# Designing an antibody Fv against a bacterial AIG2-like protein

The target is a bacterial gamma-glutamylcyclotransferase AIG2-like domain-containing protein.

Target sequence, whose residues carry no prefix: MSQKYYFAYGSNMDGEQMRNRCPGAEQVSVGMIEGWRFRINTRGVATIVPDNGGTVYGIIWRISKDEEQVLDCYEGVKMGLYTKRTMEVRLIGVPSLEAFLYLATDTQPGTPRPGYMEAIVAAAISNDFPSSYVQELRTWCTTDV

Starting Fv, numbered sequentially along each of its heavy (H:) and light (L:) chains: VH: QVQLVQSGAEVKKPGSSVKVSCKASGGTFNSYTLSWVRQAPGQGLEWMGWIVRGLGLANYAQKFQGRVIITADESSNTAYMELNSLKSEDTAVYYCAKATLIENPDTGKVDIVWLAIWGQGTMVTVSS VL: DIVLTQTPLSLPVSLGDQASISCRSSQSLVDSKGDNDLHWYLQKPGQSPKLLIYKASNRLSGVPDRFSGSGSGTDFTLKISRVEAEDLGVYFCSQSVDSNKITFGAGTKLELK

Folding the sequences together gives this model.
Amino acid sequence: MSQKYYFAYGSNMDGEQMRNRCPGAEQVSVGMIEGWRFRINTRGVATIVPDNGGTVYGIIWRISKDEEQVLDCYEGVKMGLYTKRTMEVRLIGVPSLEAFLYLATDTQPGTPRPGYMEAIVAAAISNDFPSSYVQELRTWCTTDV
Amino acid sequence: QVQLVQSGAEVKKPGSSVKVSCKASGGTFNSYTLSWVRQAPGQGLEWMGWIVRGLGLANYAQKFQGRVIITADESSNTAYMELNSLKSEDTAVYYCAKATLIENPDTGKVDIVWLAIWGQGTMVTVSS
Amino acid sequence: DIVLTQTPLSLPVSLGDQASISCRSSQSLVDSKGDNDLHWYLQKPGQSPKLLIYKASNRLSGVPDRFSGSGSGTDFTLKISRVEAEDLGVYFCSQSVDSNKITFGAGTKLELK
């Protein structure tokens, strides 16, 4: 029963959604990746892109290998909507750990799907992400979406 | 804001054990590291170890390795420090302290500070 | 272990005086990101330590501007421009360069003459 660490920076930061998809998922820490920036792509969903001045905050989940396969289906990995990458994720107050994450193949900026960013912002606030980062996320929340 | 509330004072005999609790209110421990620090009467501060509650990962200062056990209970939002084989020199106030992210309001820079938010302390007296 | 040496250990003052406290480290406190991982705390009698200055020179929100921190590498200073009664207590420096071996200075007692 191997366990995997998964870094969620988008809608899977929402604990209800994450546990519906992965019933055995355990939230283990807030994490961050320096040198990357949050973006909504042309499909209206989250990705991250390289940015020397950027930092992405997220939730590290501990999941089973079977649950990783379930997430791959939700993320459309077989269809090429997201690819997987393993990165060192820095924890708050401890050494980093390796976690996998999903990167969208479409990195062009777009407009978020209705309700999408509101869920992400709520999760960021409930996990005490820095207020400047929450404000950065809010810049994607527009009434013109 | 997160506040850390610790269990009450204890008087113990040499050779026994003590278990001090630290409960968060107004927030959660799960995403941030919690440390234990002690202070003998009239003395300085001594770091004992930390835990990442969500990982169940703990690390101990070499001096306490084998005598200290740091644990957490996610359901009650409480961490524990147990010190075994007590000696009179273990008489001290025991503090829990939480890591946090601090933003510089002028630059927006975010820094990690390990011992940012402290509990009120728990006096443990070891005497025969 | 990284040893922090504070001087003086006792600092008698009159209210309104300037106070200066030194913390010297046995090793550089510069981390891999170039930050000085030296922090200053005040402990008033009967209270837990409270953070004043983080990363050598950054004042925590709500800390009066009469407090300032300076220094880099191995030599650090906390200054109080005009001491007030609520500033009395014991000041500690602490390092977190090695998160597995956090250490503290012995403390400096700021007290009335």
């Amino acid at each position: 029963m191997s366990q995997k660490y998964y870094f969620a920076y988008g809608s899977n930061m929402d604990g209800e959604q994450m546990r519906n998809r992965c019933p055995g998922a355990e939230q283990v820490s807030v994490g961050m990746i320096e040198g990357w920036r949050f973006r909504i792509n042309t499909r209206g969903v989250a990705t991250i892109v390289p940015d020397n001045g950027g930092t992405v905050y997220g939730i590290i989940w501990r999941i089973s290998k079977d649950e990783e396969q379930v997430l791959d289906c939700y993320e459309g990995v077989k269809m090429g909507l997201y690819t997987k990458r393993t990165m060192e994720v820095r924890l708050i107050g401890v050494p980093s750990l390796e976690a996998f994450l999903y990167l969208a193949t479409d990195t062009q900026p777009g407009t978020p799907r209705p309700g999408y960013m509101e869920a992400i912002v709520a999760a960021a606030i409930s996990n005490d992400f820095p207020s400047s980062y929450v404000q950065e996320l809010r810049t994607w929340c527009t009434t013109d979406v | 804001q997160v506040q850390l509330v610790q269990s009450g004072a204890e008087v113990k005999k040499p050779g026994s054990s003590v278990k001090v609790s630290c409960k968060a209110s107004g927030g959660t421990f799960n995403s941030y590291t919690l440390s234990w620090v002690r202070q003998a009467p009239g003395q300085g501060l001594e770091w004992m170890g930390w835990i990442v509650r969500g990982l169940g990962l703990a690390n101990y200062a070499q001096k306490f390795q084998g005598r200290v056990i740091i644990t957490a209970d996610e359901s009650s939002n409480t961490a524990y420090m147990e010190l075994n084989s007590l000696k009179s020199e273990d008489t001290a106030v025991y503090y829990c302290a939480k890591a946090t992210l601090i933003e510089n309001p002028d630059t927006g820079k975010v820094d990690i500070v390990w011992l940012a938010i402290w509990g009120q302390g728990t006096m443990v007296t070891v005497s025969s | 272990d990284i040893v922090l040496t504070q001087t003086p250990l006792s600092l008698p003052v009159s209210l309104g005086d300037q106070a200066s406290i030194s913390c010297r480290s046995s090793q550089s406190l510069v981390d891999s990101k170039g930050d000085n991982d030296l922090h200053w705390y005040l402990q008033k009698p009967g209270q837990s330590p409270k953070l004043l200055i983080y990363k050598a020179s950054n004042r925590l929100s709500g800390v009066p501007d009469r407090f300032s921190g300076s220094g880099s590498g191995t030599d650090f200073t906390l200054k109080i421009s005009r001491v007030e009664a609520e500033d009395l207590g014991v000041y500690f420096c602490s390092q977190s360069v090695d998160s597995n071996k956090i250490t503290f200075g012995a403390g400096t007692k700021l007290e009335l003459k």

Every structure and every effect on binding here is a computed judgment of the interface, not a measurement.

## CDR-H3 and CDR-H2

Up, down or flat: where does H:G108S + H:W114S send predicted binding?

Prediction: Up. In CDR-H3, H:Trp114 rests against the target's loop residues Gly93 and Val94, whereas serine only grazes Gly93. H:Ser108, like the glycine before it, hardly reaches Ser132. Elsewhere, H:Ala99 settles against Ile92 and L:Lys33 against Glu34. Removing the bulky indole may let the target loop seat better, though neither swap can be credited alone. Both carry forward.

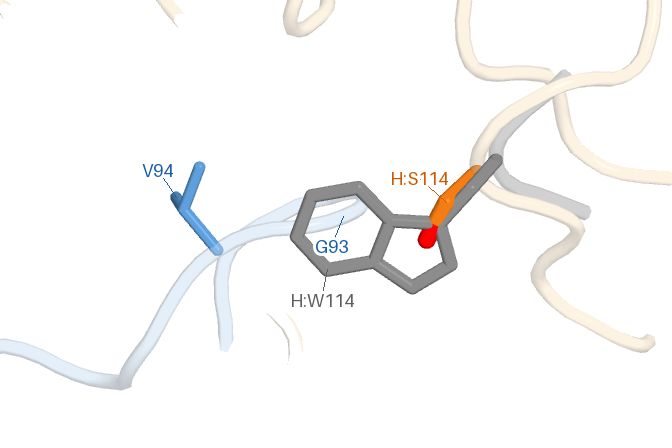
H:W114S beside Gly93 and Val94, with the old side chain gray, the new one orange and target residues blue. Here and below, any dashes link polar atoms that lie close in one sampled model; the description keeps to bonds found in a majority of the models.

Does H:V52F represent an improvement in modelled binding?

Prediction: Yes, a large one. H:Val52 in CDR-H2 touches only Val94, while phenylalanine also reaches Ser29 and Leu91. The ring probably fills space between a target strand and the hydrophobic loop beside it. L:Ser99 gains a hydrogen bond to the Gly93 backbone, although H:Thr33 gives up its side-chain bond to the Ile92 backbone and its contact with Val94. This mutant becomes the best design so far.

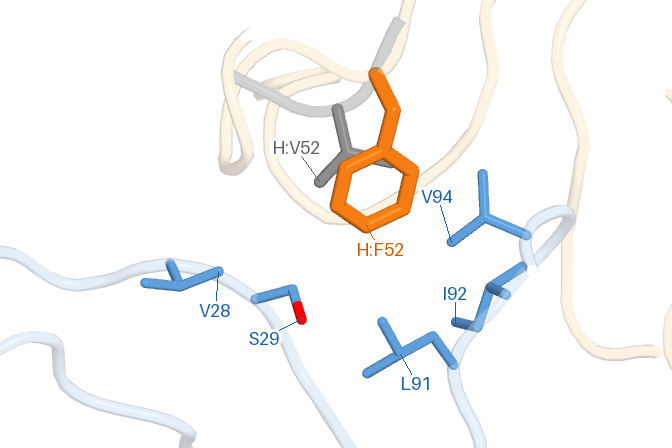
H:V52F among target residues Ser29, Leu91 and Val94.

Would ordering H:L101S be expected to give us a better binder than we have now?

Prediction: No, a much worse one. H:Leu101 in CDR-H3 lies against Met32, Ile92 and Pro130, all nonpolar. The mutant cannot be placed reliably on the target, so its contacts are unknown. A small, polar serine would plausibly leave this greasy patch uncovered. Leucine stays.

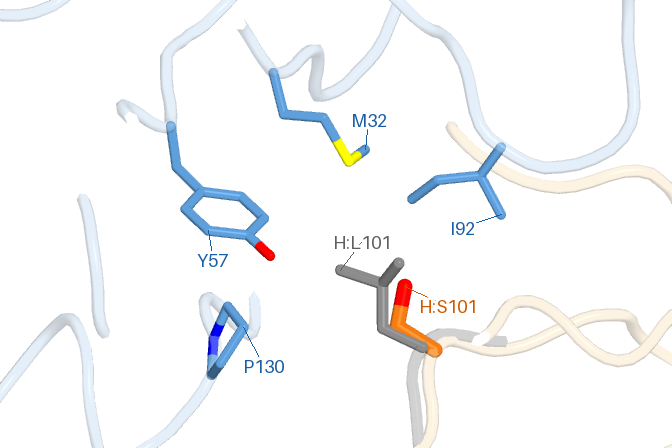
H:L101S with target residues Met32, Tyr57, Ile92 and Pro130.

Is H:F52I expected to increase affinity for the target?

Prediction: No; a large decrease is expected. Isoleucine keeps the Val94 contact but falls short of Ser29 and Leu91. H:Leu55 also parts from Leu97, and L:Ser99 loses its bond to Gly93. Hydrophobicity alone seems insufficient without the reach and flat shape of phenylalanine, which we keep.

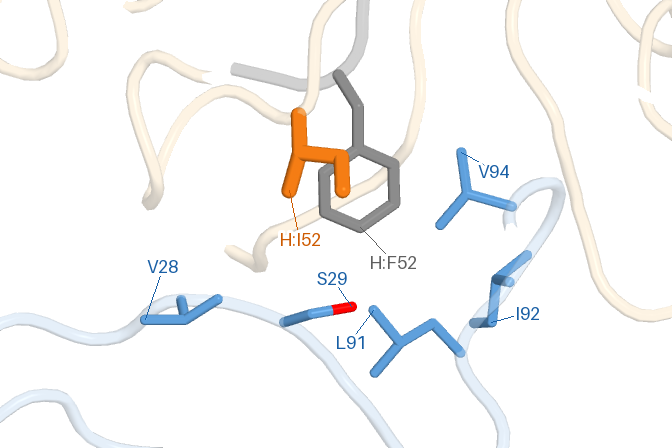
H:F52I near target residues Ser29, Leu91 and Val94.

## CDR-H1 and CDR-L3

Does H:N30D + L:S99T move predicted binding up or down, or leave it flat?

Prediction: Flat. In CDR-H1, H:Asn30 only brushes Val28, and aspartate does the same. In CDR-L3, threonine retains a hydroxyl and preserves the hydrogen bond that L:Ser99 makes to the Gly93 backbone. The unchanged contacts fit the unchanged result, and neither swap is adopted.

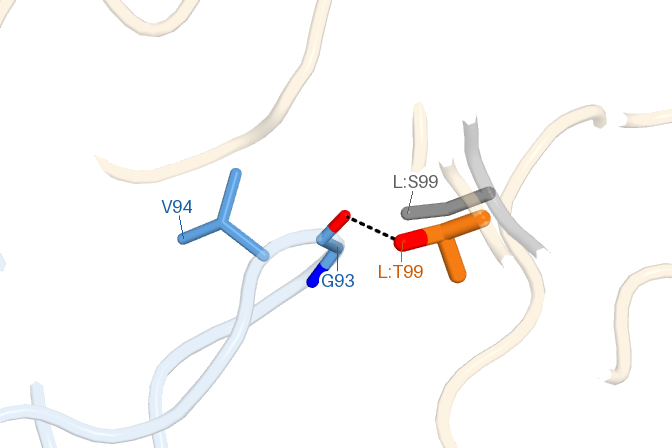
L:S99T next to the target's Gly93 and Val94.

## CDR-H2 and CDR-H3, from the target's strands to its helix

Is H:L55F + H:E103P an improvement in computed binding?

Prediction: No, a large regression. H:Phe55 keeps leucine's contacts with Tyr5, Val28 and Leu97 and adds Leu91, but H:Phe52 loses its own hold on Leu91. H:Glu103 hydrogen-bonds to the helical residues Ser131 and Ser132; proline has no polar side chain for that job and leans on Pro130 instead. New backbone hydrogen bonds elsewhere evidently do not compensate. Either swap could be responsible, and both are dropped.

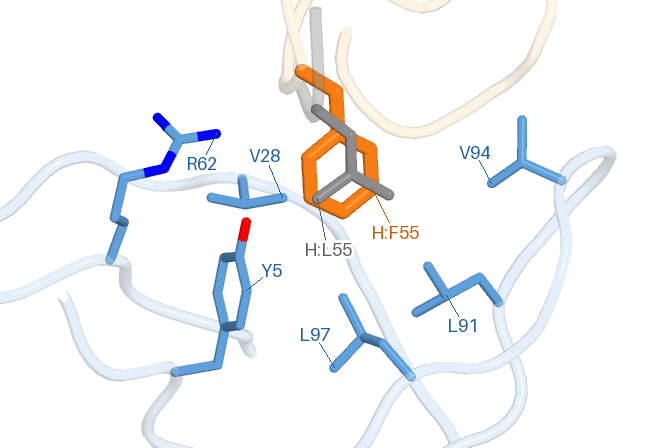
H:L55F amid target residues Tyr5, Val28, Leu91 and Leu97.

If we order H:V110Y, should we expect a better binder?

Prediction: No, a far worse one. Tyrosine maintains this CDR-H3 valine's contact with Pro130 and adds hydrogen bonds to the side chain and backbone of Ser132. However, H:Glu103 loses a bond to Ser131, H:Thr33 its backbone pairing with Ile92, and L:Lys33 its salt bridge to Glu34. The larger residue may buy local bonds by shifting the wider interface. Valine remains.

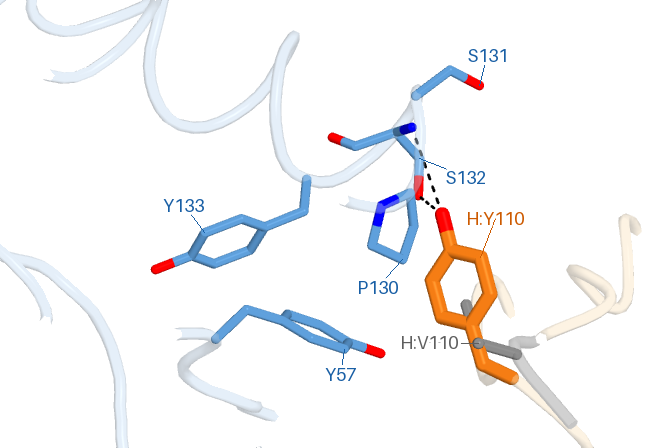
H:V110Y with the target's Tyr57, Pro130, Ser131 and Ser132.

Should we expect affinity to rise with H:F52P?

Prediction: No; a steep fall is expected. Proline touches Val94 but abandons Ser29 and Leu91. Ile92 also loses its contact with H:Tyr32 and its backbone pairing with H:Thr33, while H:Glu74 comes near the similarly charged Glu26. Proline probably both underfills the site and constrains CDR-H2, and it is set aside.

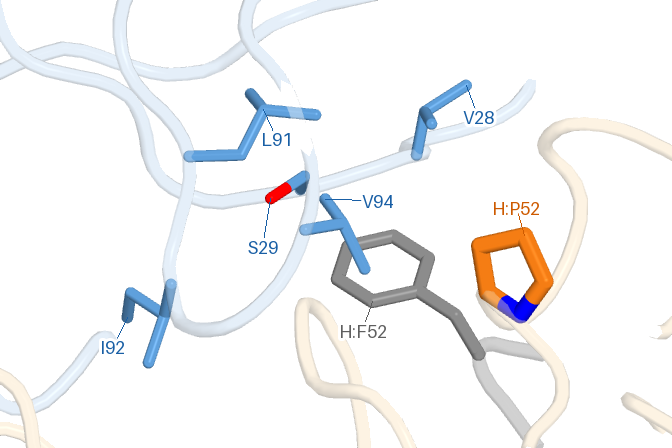
H:F52P facing target residues Ser29, Leu91, Ile92 and Val94.

## CDR-L3 at the Gly93 loop

Up, down or flat: what does L:S99V do to modelled binding?

Prediction: Up. Serine's hydrogen bond to the Gly93 backbone gives way to valine's nonpolar contact with Gly93 and Val94. A hydroxyl can bond to water about as well as to a partner, so covering this loop with hydrocarbon may be worth more. That fits the earlier flat result with threonine, which has valine's shape but keeps the hydroxyl. L:Val99 joins the best design so far.

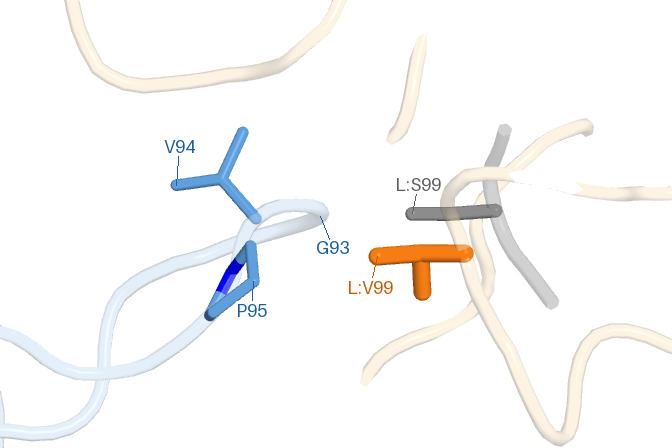
L:S99V alongside target residues Gly93, Val94 and Pro95.

## Around Arg62, Ser131 and Ser132

Does H:G54Y + H:E103V improve predicted binding?

Prediction: No, it is a large regression. Beforehand, the H:Gly54 backbone bonds to Arg62, and H:Glu103 bonds to the side chains and backbone of Ser131 and Ser132. No trustworthy arrangement emerges for the mutant. Valine cannot supply glutamate's bonds, and tyrosine may strain CDR-H2, but their effects cannot be separated. Neither is kept.

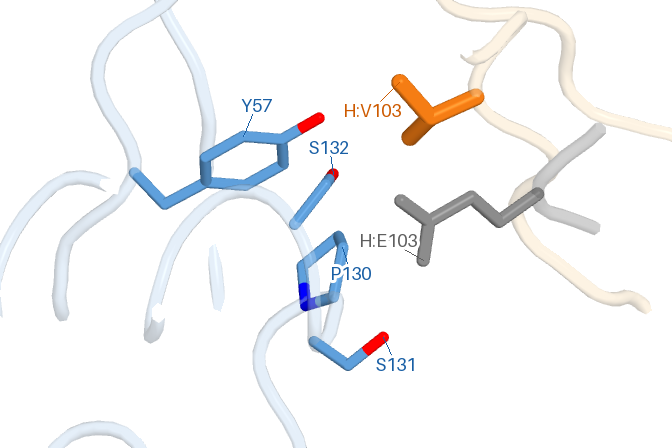
H:E103V with target residues Pro130, Ser131 and Ser132.

Would ordering H:E103D + L:V97L get us a better predicted binder?

Prediction: No, a worse one. Aspartate preserves glutamate's hydrogen bonds to Ser131 and Ser132 and adds contact with Pro130. Neither L:Val97 nor its replacement touches the target consistently. The contacts do not explain the decline; a shorter acid or an indirect effect on CDR-L3 could contribute. We leave both swaps behind.

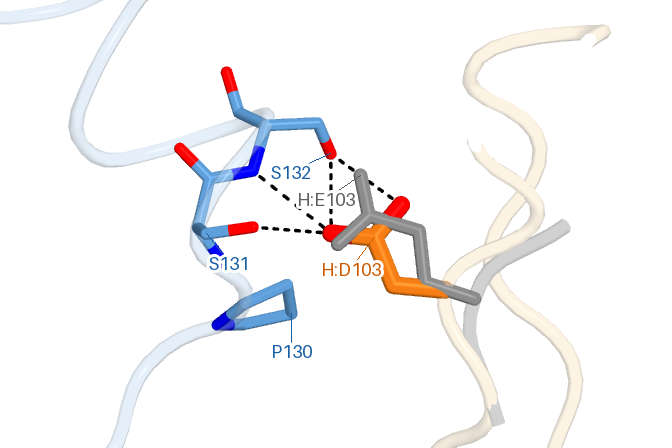
H:E103D beside the target's Pro130, Ser131 and Ser132.

## CDR-H1 and CDR-H2 along the Ser29 strand

Is H:S31L expected to increase affinity?

Prediction: No; a large decrease is expected. H:Ser31 in CDR-H1 nestles against Ser29 and Val30 and hydrogen-bonds to the Val30 backbone. Leucine retains only the Ser29 contact, and H:Phe52 slips off Leu91. This strand appears to suit a small polar partner, so serine stays.

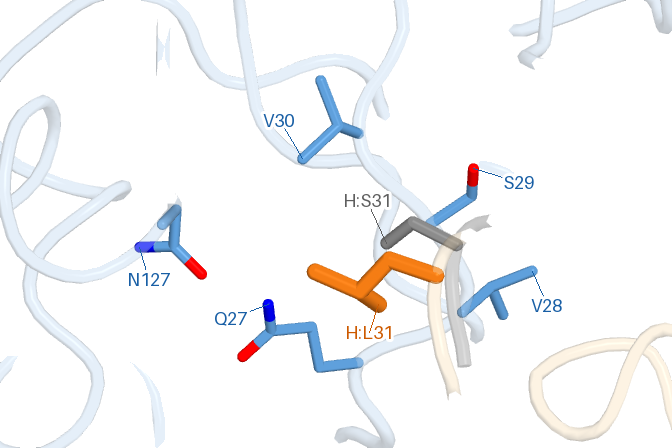
H:S31L by target residues Gln27, Val28, Ser29 and Val30.

And with H:S31T, is predicted binding up, down or flat?

Prediction: Down, though less than with leucine. Threonine still touches Ser29 and Val30, but the bond to the Val30 backbone disappears. Its extra methyl may prevent the hydroxyl from pointing as serine's does: having the same chemical group does not ensure the same geometry. The swap is not kept.

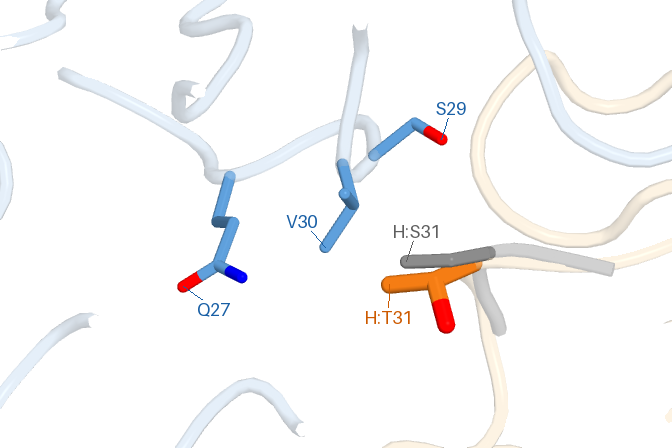
H:S31T against the target's Gln27, Ser29 and Val30.

Does H:F52W represent an improvement in computed binding?

Prediction: No, a large regression. Phenylalanine fits against Ser29, Leu91 and Val94, whereas the tryptophan mutant yields no dependable complex to inspect. The indole may be too large for the space, which would mean that size matters here as well as aromatic character. Phenylalanine holds its place.

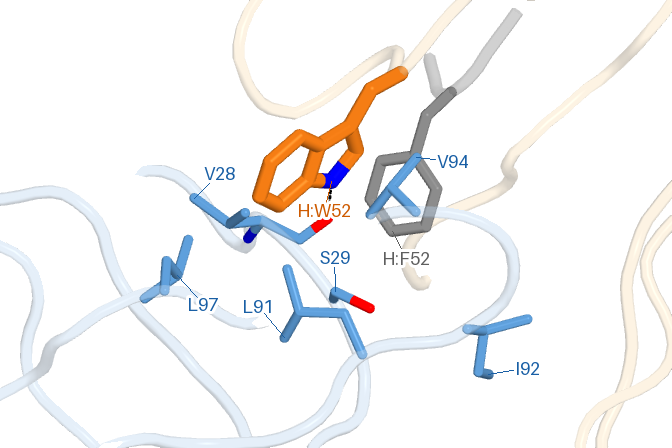
H:F52W among target residues Ser29, Leu91, Val94 and Leu97.

Would an order for H:G54K be expected to deliver a better binder?

Prediction: No, a worse one. Lysine preserves glycine's backbone bond to Arg62 and adds contact with Val28, but H:Ser31 loses its contact and hydrogen bond with Val30. A side chain here may nudge the neighbouring loop out of position, and a positive charge near arginine could be unwelcome. Glycine is retained.

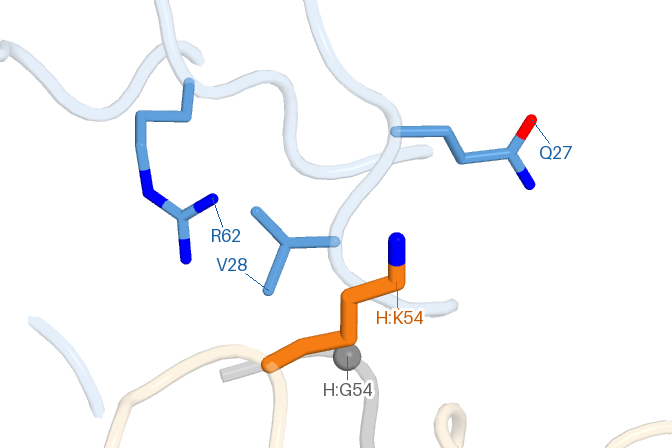
H:G54K with target residues Gln27, Val28 and Arg62.

Is a gain in affinity expected from H:F52V?

Prediction: No; a decrease is expected. Restoring the starting valine leaves the Val94 contact but removes those with Ser29 and Leu91, and H:Ser31 loses its bond to Val30. Phenylalanine therefore still earns its place with L:Val99 present. The contacts do not show why valine costs less than isoleucine did, and the two were tried in different backgrounds.

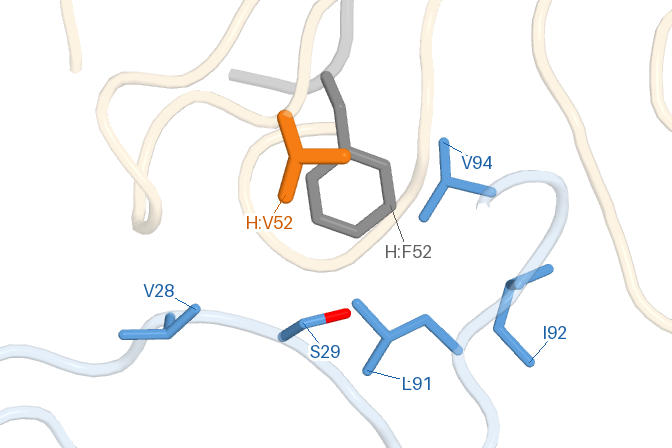
H:F52V near the target's Ser29, Leu91 and Val94.

## CDR-H3 and CDR-L3

Up, down or flat: how does H:V110L + L:V99K affect predicted binding?

Prediction: Down, by a wide margin. H:Leu110 meets Pro130 just as valine does. L:Lys99 keeps the Gly93 contact but loses Val94. Meanwhile H:Thr33 loses its backbone pairing with Ile92 and its contact with Gly93, and H:Leu101 leaves Met32. A charge beside the hydrophobic loop is a plausible cause, as is extra bulk at Pro130. Neither swap carries forward.

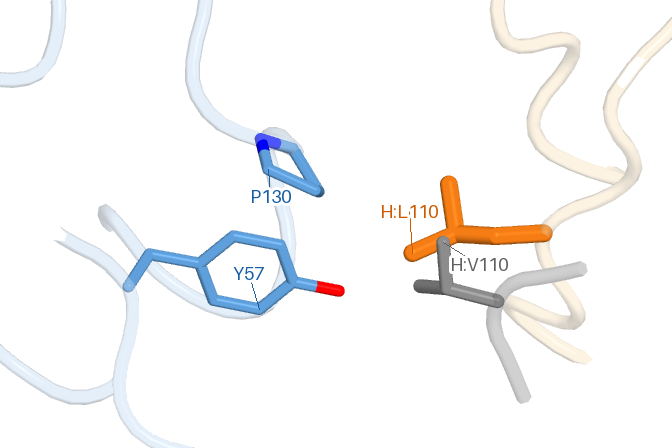
H:V110L beside target residues Tyr57 and Pro130.

## The whole interface

The overall best design is H:V52F + H:G108S + H:W114S + L:S99V. It is predicted to bind far better than the start, and its interface is modelled with confidence.

Final sequence: VH: QVQLVQSGAEVKKPGSSVKVSCKASGGTFNSYTLSWVRQAPGQGLEWMGWIFRGLGLANYAQKFQGRVIITADESSNTAYMELNSLKSEDTAVYYCAKATLIENPDTSKVDIVSLAIWGQGTMVTVSS VL: DIVLTQTPLSLPVSLGDQASISCRSSQSLVDSKGDNDLHWYLQKPGQSPKLLIYKASNRLSGVPDRFSGSGSGTDFTLKISRVEAEDLGVYFCSQSVDVNKITFGAGTKLELK

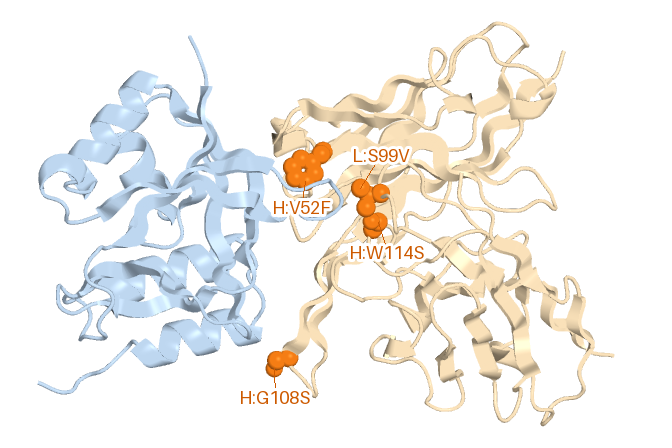
The final complex, with the target pale blue, the binder pale orange and side chains that differ from the start as orange spheres.

What does this target want from a binder? The predictions favor closely fitted nonpolar side chains around its loop from Leu91 to Val94. The clearest cases are H:Phe52, which outperforms valine, isoleucine, proline and tryptophan, and L:Val99, which outperforms serine. H:Leu101 covers Met32, Ile92 and Pro130, a job for which serine appears unsuited. H:Tyr32, H:Thr33, H:Trp50 and H:Ile112 also line the loop, though they go untested. H:Ser108 and H:Ser114 are favored as a pair.

Around that core, the predictions favor a small hydroxyl at H:Ser31 for the Val30 backbone, no side chain at H:Gly54 beside Arg62, and compact H:Val110 on Pro130. They also support keeping H:Leu55 on its hydrophobic patch and the H:Glu103 carboxylate at Ser131 and Ser132, though these are changed only in paired swaps.

The changes to avoid are those that shrink H:Phe52 or H:Leu101, or add bulk at H:Ser31, H:Phe52, H:Gly54 or H:Val110; lysine in place of L:Val99 is also suspect. In these predictions, a new local contact often fails to pay when established contacts elsewhere are lost.